Student: One lysine, on a loop of the target, is held by both chains of this antibody Fv. The target is a bacterial Exodeoxyribonuclease X-like C-terminal domain-containing protein.

Target: MSSNGSPVTGVIDENLVIIDFGKYEGKTVEQIAELDPVFYDRLASEKENGIFAIRRHRDKTFRLYLNPLSMMDH

Starting Fv: VH: QVQLVQSGAEVKKPGASVKVSCKAFGYNFTGHVIHWVRQAPGQGLEWVGWIYPNRGLTRYAQKFQGRVTMTRDTSISTAYMELSRLRSDDTAVYYCARENFIWPGTLDSWGQGTMVTVSS VL: DIQMTQSPSSVSASVGDRVTIACQASQYVGEFLNWYQQRPGKAPQLLIYKSDILESGVPSRFSGSGSGTDFTLTINSLQPEDFATYYCQQSDSTPLTFGGGTKLEIK

The predicted pose of the binder on its target:
């Protein structure tokens, strides 16, 4: 139960957020939840660790991208 | 530096069980899926299954369903694979391997392997 | 399940040679194919992922190509330390499946 939105995208609708890296590049977060529930759960679990961020893109869509500083640590 | 350190070699009789450990160093243990892959002497690589340590979720190859159990202890960053009702054709080196975070199914770090020998 | 077929099963070559190893998937895997090197007595090590991206620290004499079902690993200017067995592996779906391996022997 989450009355304040998605565990991955927060208040932003998951169908508006497109992943910008990795195997599922170009898929929406909503599509990933169906395609790979484990990867979706990893995104949700790592959100609070600053591993990725969401940035506004043109046309009312958003991009979920890897934080460059986090990638340098791994 | 990412490192996976496995428990030592085991010799077992048919019908016994074996539990292999895999201790993780140098990364966030709960954030990466751990796969188990085995290799019989002189043979290729065979996928056994995976565990996602954060949730304890598992998936096993059909061949091993009912005989394998994968667990973890997040307090010591350790994954386990237990194989029961051992047969001689379970003789193999068992590897744990870390899944890459952004490329699911890509195994970017491997343990040194644990030889399990099943003989009468 | 996706079956992975490697060829040749073994190859004998000299230092400085160019070696090509083929891998074929029984169904479409896109670019989701990895290559591993396994030296005698050692664990496999990731060489290449997503068909053609070299893992950090892998010498540039290694290269990968292909997509869909047909993939190739190429070693340019073979070195003595390249004596090993090479495995392809599809990462498109579980169960993860590996090719049968190609043993590279230095002649």
């Amino acid at each position: 139960m989450s009355s304040n939105g998605s565990p991955v995208t927060g208040v932003i609708d998951e169908n508006l957020v497109i992943i910008d890296f990795g195997k599922y590049e170009g898929k929406t977060v909503e599509q990933i939840a169906e395609l790979d529930p484990v990867f979706y759960d990893r995104l949700a679990s790592e959100k609070e660790n600053g591993i990725f961020a969401i940035r506004r893109h043109r046309d009312k869509t958003f991009r979920l991208y890897l934080n460059p500083l986090s990638m340098m640590d791994h | 530096q990412v490192q996976l350190v496995q428990s030592g070699a085991e010799v077992k009789k048919p019908g016994a069980s074996v539990k292999v450990s895999c201790k993780a160093f140098g990364y966030n243990f709960t954030g990466h899926v751990i796969h188990w892959v085995r290799q019989a002497p002189g043979q290729g690589l065979e996928w056994v299954g995976w565990i996602y340590p954060n949730r304890g979720l598992t998936r096993y190859a059909q061949k091993f369903q009912g005989r394998v159990t994968m667990t973890r202890d997040t307090s010591i960053s350790t994954a386990y694979m237990e194989l029961s009702r051992l047969r001689s054709d379970d003789t193999a080196v068992y590897y744990c391997a870390r899944e890459n975070f952004i490329w699911p199914g890509t195994l970017d770090s491997w343990g040194q392997g644990t030889m399990v020998t099943v003989s009468s | 399940d996706i079956q992975m077929t490697q060829s040749p099963s073994s190859v004998s070559a000299s230092v400085g040679d160019r070696v090509t190893i083929a891998c074929q998937a029984s169904q479409y895997v896109g670019e989701f194919l990895n290559w591993y090197q396994q030296r005698p007595g050692k664990a496999p090590q990731l060489l290449i992922y997503k068909s053609d991206i070299l893992e950090s620290g892998v010498p540039s004499r290694f290269s990968g190509s292909g997509s869909g079902t047909d993939f190739t690993l190429t070693i340019n200017s073979l070195q003595p330390e390249d004596f090993a067995t090479y495995y392809c592996q599809q990462s498109d779906s579980t169960p993860l499946t590996f090719g049968g391996g190609t043993k590279l022997e230095i002649k």

How is the site arranged?

Tutor: Every structure and binding outcome here is computed, not measured. Your lysine is K23, which meets CDR-H3, CDR-L1 and CDR-L3. Nearby, a helix carrying V38, D41, R42, S45 and E46 faces the heavy-chain loops. Target residues have no prefix, while H: and L: mark the heavy and light chains, each numbered sequentially.

Student: What does H:Y52→K do in CDR-H2?

Tutor: It scores far below the starting design. The tyrosine lies against V38, D41 and R42 and hydrogen-bonds to D41. Lysine might seem a natural partner for that aspartate, but this candidate cannot be placed reliably on the target. Losing the ring's broad packing surface is a plausible cause.

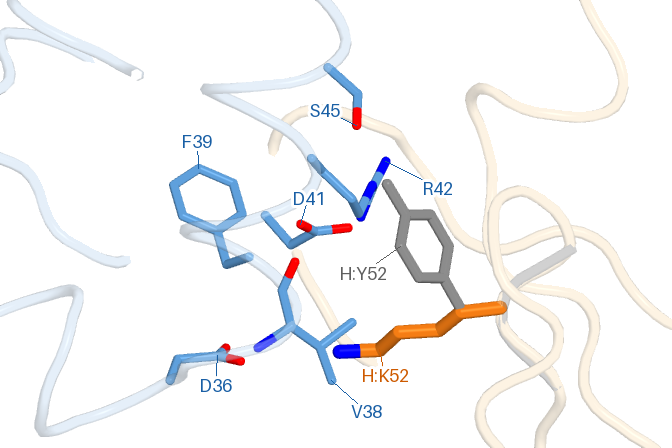
H:Y52→K overlaid on the earlier pose near V38, D41 and R42, with the old side chain gray, the new one orange and target residues blue. In every panel, a dashed line is a polar contact in that particular model; a bond that most other predictions lack is treated as absent in the text.

Student: And L:D92→E, in CDR-L3?

Tutor: Predicted binding is about the same, so the start remains the incumbent. Either residue hydrogen-bonds to K23 through its backbone, which a longer side chain need not disturb.

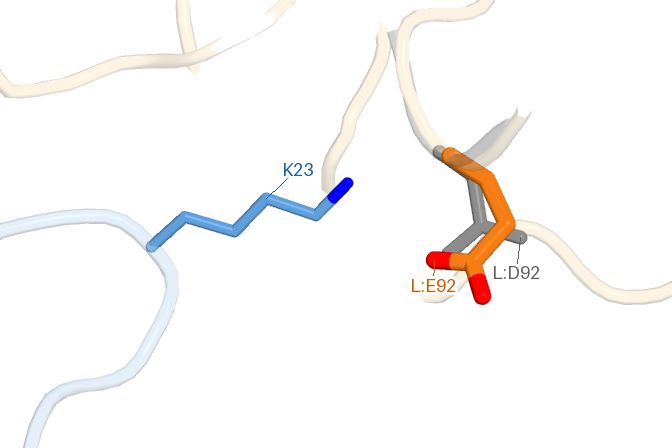
L:D92→E beside target K23.

Student: How does H:R55→S fare in CDR-H2?

Tutor: It comes out roughly level and is not kept. Arginine rests against D41 and forms a salt bridge with it, whereas serine makes no lasting contact. That bridge apparently brings little net benefit.

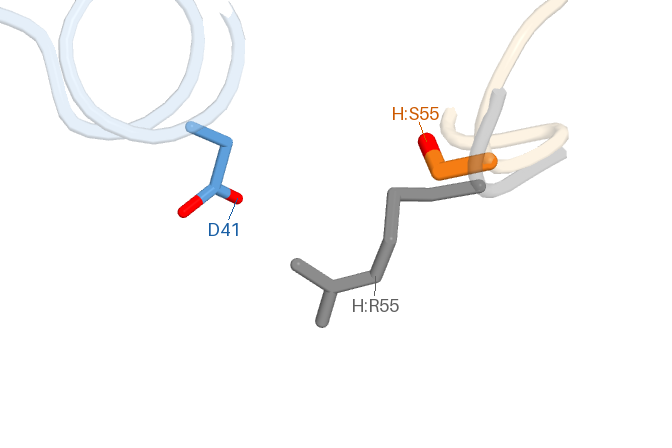
H:R55→S beside target D41.

Student: What about H:R55→I?

Tutor: This candidate is a better predicted binder and becomes the incumbent. Isoleucine gives up the salt bridge and only grazes D41, but H:Y52 gains a hydrogen bond to the R42 backbone, and H:N54 gains one to D41. Since serine brings no gain, removing arginine is not enough. Perhaps the branched side chain helps settle its neighbors against the helix.

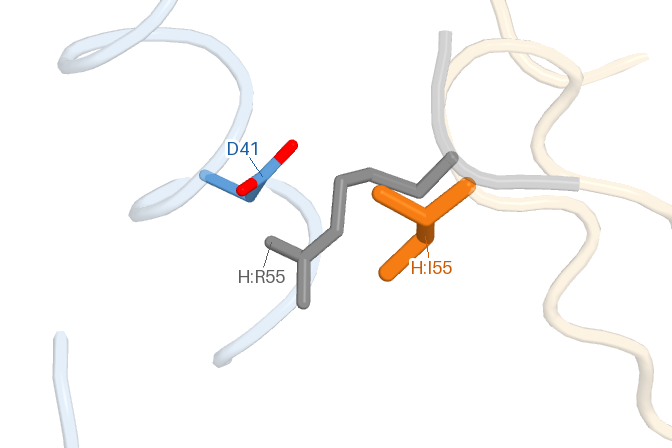
H:R55→I beside target D41.

Student: In CDR-H1, what comes of H:G31→K?

Tutor: Expected affinity hardly moves, and glycine stays. Lysine keeps the backbone hydrogen bond to R42, leans on R42 and E46, and forms a salt bridge with E46. However, the hydrogen bonds from H:N28 to E46 and from H:N54 to S45 disappear, so gains and losses may cancel.

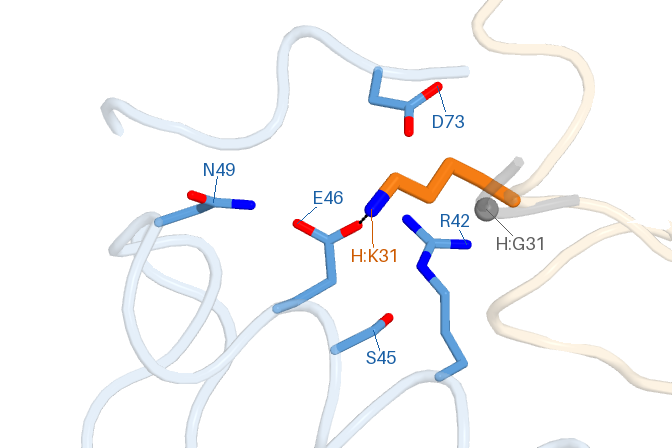
H:G31→K with target residues including R42, S45 and E46.

Student: And H:G31→Q?

Tutor: It scores alongside the incumbent and is set aside. The backbone bond to R42 persists and glutamine touches E46, while H:N28 again loses its bond there. Both longer side chains seem to compete with a neighbor for the same glutamate.

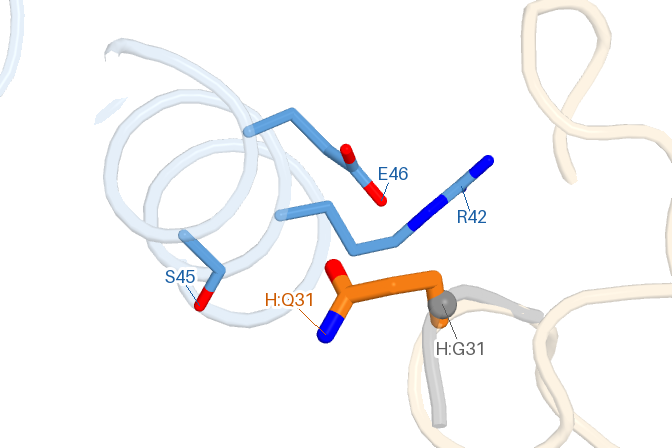
H:G31→Q near target R42, S45 and E46.

Student: What happens with L:S91→A in CDR-L3?

Tutor: The prediction is essentially unchanged, so serine remains. Alanine lacks the hydroxyl, but the hydrogen bond to K23 comes from the main chain and survives.

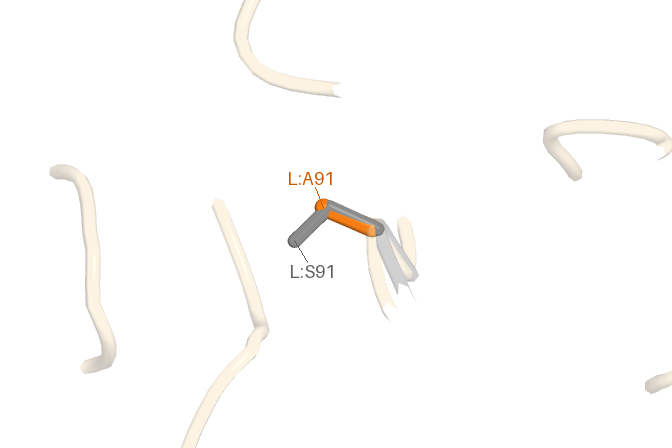
L:S91→A, with no target residue close enough to be drawn.

Student: How about H:F101→D, in CDR-H3?

Tutor: That substitution is predicted to impair binding and is dropped. Phenylalanine sits against R42 and I51, while aspartate holds no steady contact, and the binder adopts a different pose. Despite the nearby arginine, this spot probably needs nonpolar bulk more than a complementary charge.

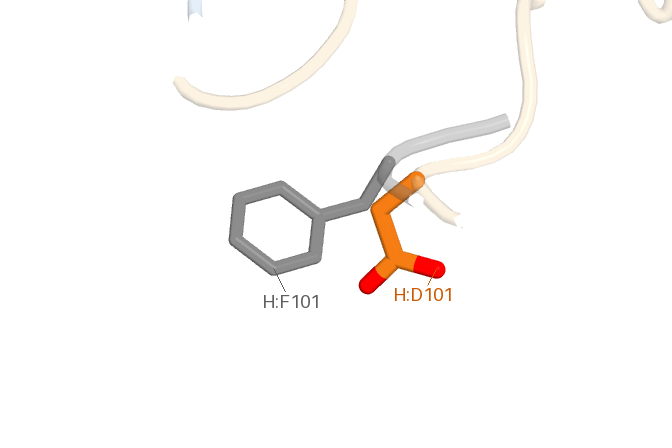
H:F101→D with the old binder overlaid on the new pose and no target residue within drawing range.

Student: Back in CDR-H2, what does H:N54→R do?

Tutor: It outperforms the incumbent in silico and is carried forward with H:R55→I. Asparagine hydrogen-bonds to D41 and S45, whereas arginine forms a salt bridge with D41 and lies along S45. H:Y52 loses its bond to the R42 backbone, but the trade appears worthwhile. Position 54 may present a positive charge to D41 more usefully than position 55 does.

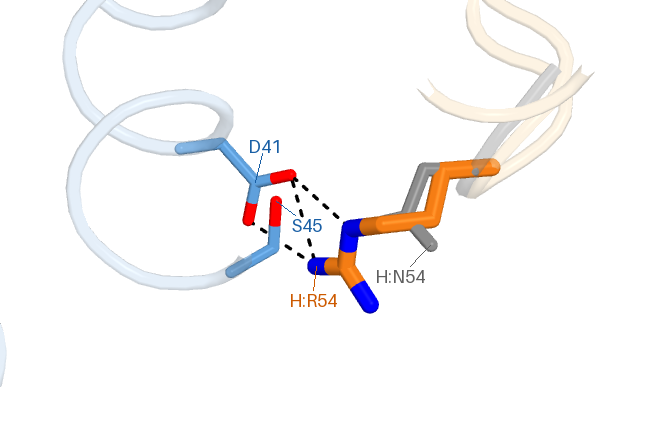
H:N54→R near target D41 and S45.

Student: And H:L57→Y, further along that loop?

Tutor: There is no appreciable change in predicted binding, and leucine is retained. Both side chains merely brush V38, so the ring finds little to hold. Elsewhere, H:F101 loses contact with E46.

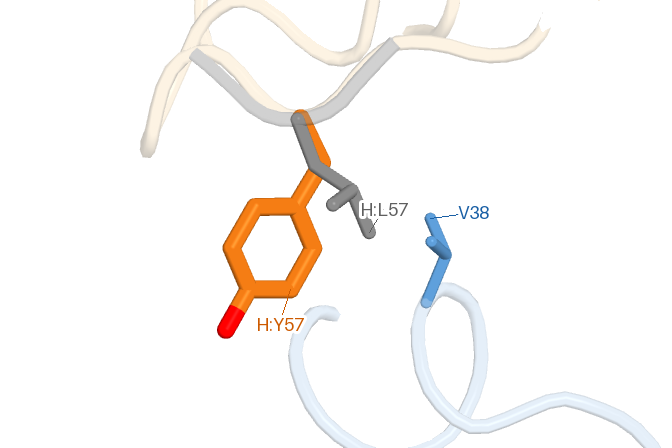
H:L57→Y beside target V38.

Student: What is the result of H:W103→T in CDR-H3?

Tutor: It is expected to reduce affinity sharply, so the incumbent stands. Tryptophan covers G22 and K23, but threonine makes no stable contact. The backbone-to-backbone hydrogen bond between H:I102 and K23 also goes, although H:F101 picks up M71. Glycine leaves the target's main chain exposed, and a flat ring probably suits that surface.

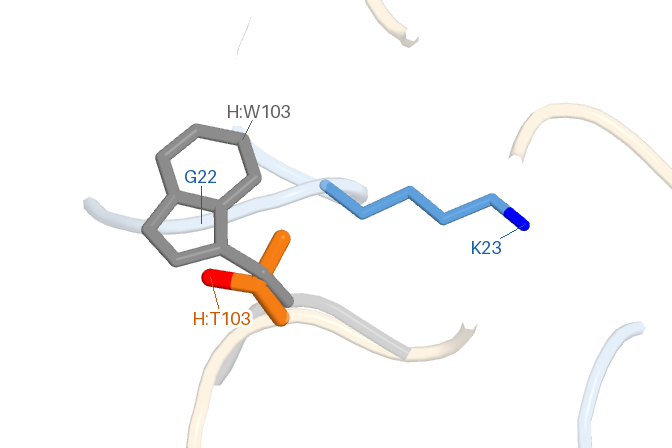
H:W103→T near target G22 and K23.

Student: How does H:F101→W compare?

Tutor: It is predicted to improve binding and joins the incumbent's substitutions. In the preceding design, phenylalanine contacts R42, E46 and target F52, with a backbone hydrogen bond to R42. Tryptophan instead nestles among F21, F39, R42, L43, I51 and L66, and H:P104 gains a backbone bond to K23.

The salt bridge from H:E99 to R42 is lost, as is the packing of H:Y52 against R42. Filling this largely hydrophobic pocket seems to outweigh those losses, which also fits aspartate's poorer showing.

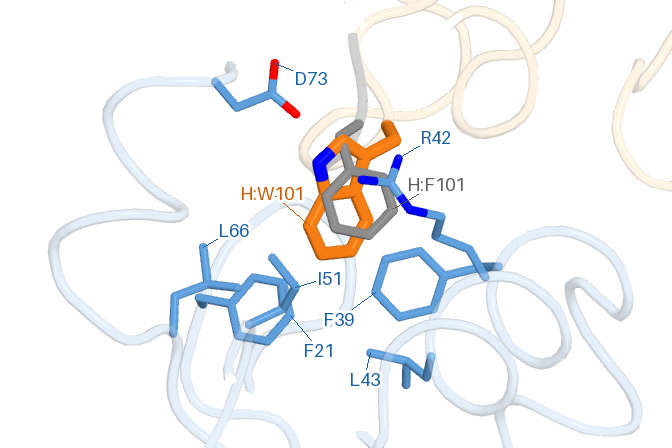
H:F101→W among target F21, F39, R42, L43, I51 and L66.

Student: What about H:W103→Y?

Tutor: This candidate is on a par with the incumbent in silico and does not replace it. Tyrosine covers G22 and K23 as tryptophan does, although H:P104 loses its backbone bond to K23. Another aromatic ring can apparently do the same job.

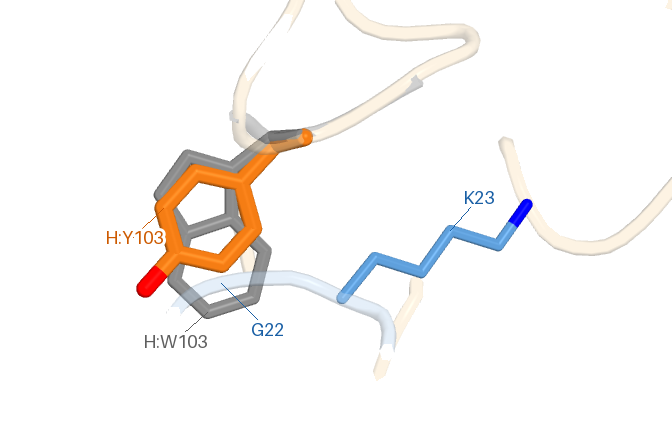
H:W103→Y near target G22 and K23.

Student: What does H:Y52→K do in the current incumbent?

Tutor: It is again a far poorer predicted binder and is discarded. Here tyrosine contacts V38 and D41 and hydrogen-bonds to D41. The lysine candidate has no trustworthy pose, so its contacts are unknown, but the accumulated substitutions do not seem to make the tyrosine dispensable.

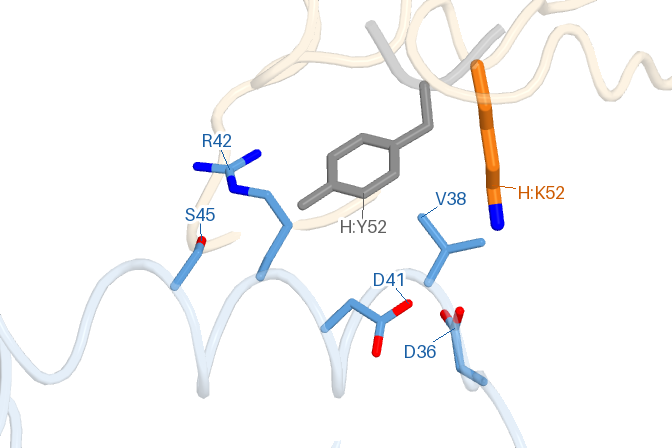
H:Y52→K with target residues including V38, D41 and R42.

Student: And H:W103→R?

Tutor: It underperforms by a wide margin in silico, and tryptophan stays. Arginine gives up G22 and K23 without finding a steady partner. H:W101 also loses F21 and L66, and H:R54 loses S45, though H:V33 now meets V38 and H:Y52 regains R42. Taken with threonine and tyrosine, this suggests that an aromatic face matters more than size. A positive charge near K23 may add to the cost.

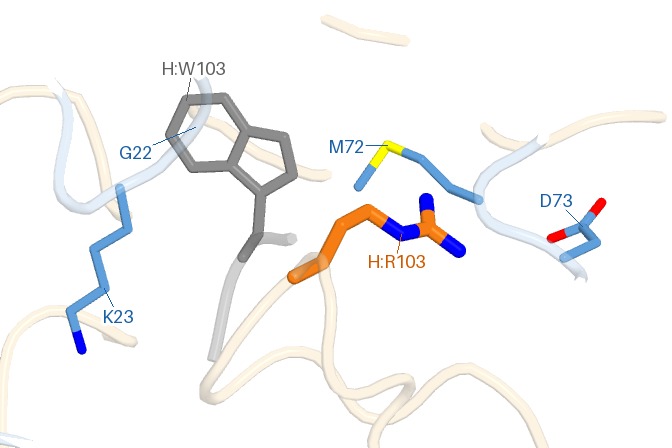
H:W103→R near target G22, K23, M72 and D73.

Student: What comes of L:D92→N?

Tutor: Modeled binding holds about level, and aspartate is kept. The backbone bond to K23 remains, as it does with glutamate, so the negative charge appears unnecessary.

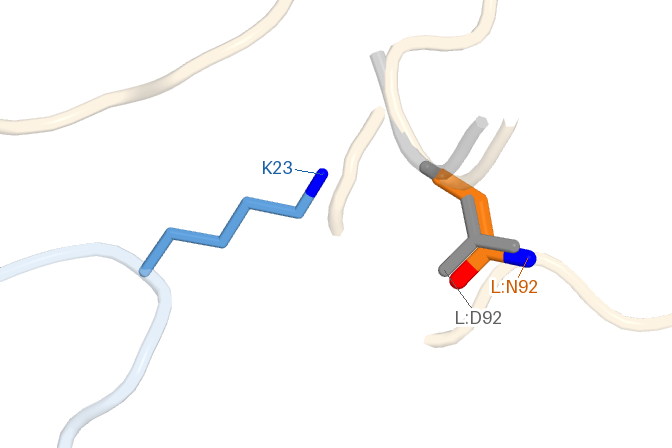
L:D92→N beside target K23.

Student: Which design is best overall?

Tutor: The one carrying H:N54→R + H:R55→I + H:F101→W. It scores far above the start in predicted binding, and its interface is modeled with confidence.

Final Fv: VH: QVQLVQSGAEVKKPGASVKVSCKAFGYNFTGHVIHWVRQAPGQGLEWVGWIYPRIGLTRYAQKFQGRVTMTRDTSISTAYMELSRLRSDDTAVYYCARENWIWPGTLDSWGQGTMVTVSS VL: DIQMTQSPSSVSASVGDRVTIACQASQYVGEFLNWYQQRPGKAPQLLIYKSDILESGVPSRFSGSGSGTDFTLTINSLQPEDFATYYCQQSDSTPLTFGGGTKLEIK

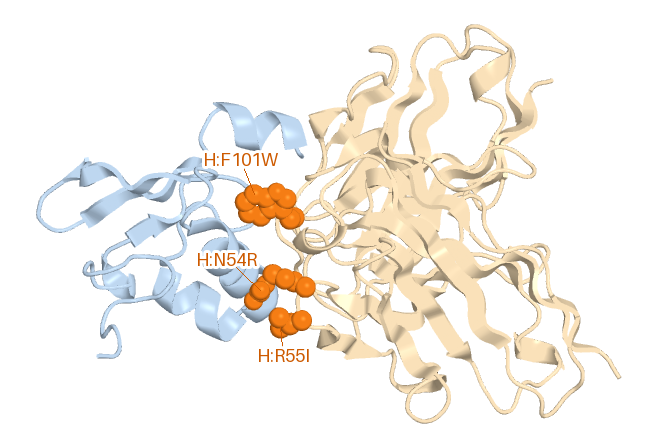
The final complex, with the target pale blue, the binder pale orange and the side chains that differ from the start as orange spheres.

Student: So what does this target want from a binder?

Tutor: The predictions favor an aromatic, hydrophobic CDR-H3. That means tryptophan at H:101 for the pocket lined by F21, F39, L43, I51 and L66, and tryptophan or tyrosine at H:103 over G22 and K23. Between them, H:I102 touches F21 and L66 and pairs with the K23 backbone.

Along the helix, they favor keeping H:Y52 against V38 and D41, with arginine at H:54 for the salt bridge to D41 and isoleucine beside it at H:55. H:W50 on V38 and L:F32 on K23 add aromatic contacts, though no candidate varies them. L:91 and L:92 hold K23 through their backbones and tolerate the conservative substitutions tried.

The predictions argue against lysine at H:52, aspartate at H:101, and threonine or arginine at H:103, while the larger side chains tried at H:31 and H:57 bring no gain. Above all, they disfavor trading a well-packed ring for a charge, even when an opposite charge lies nearby.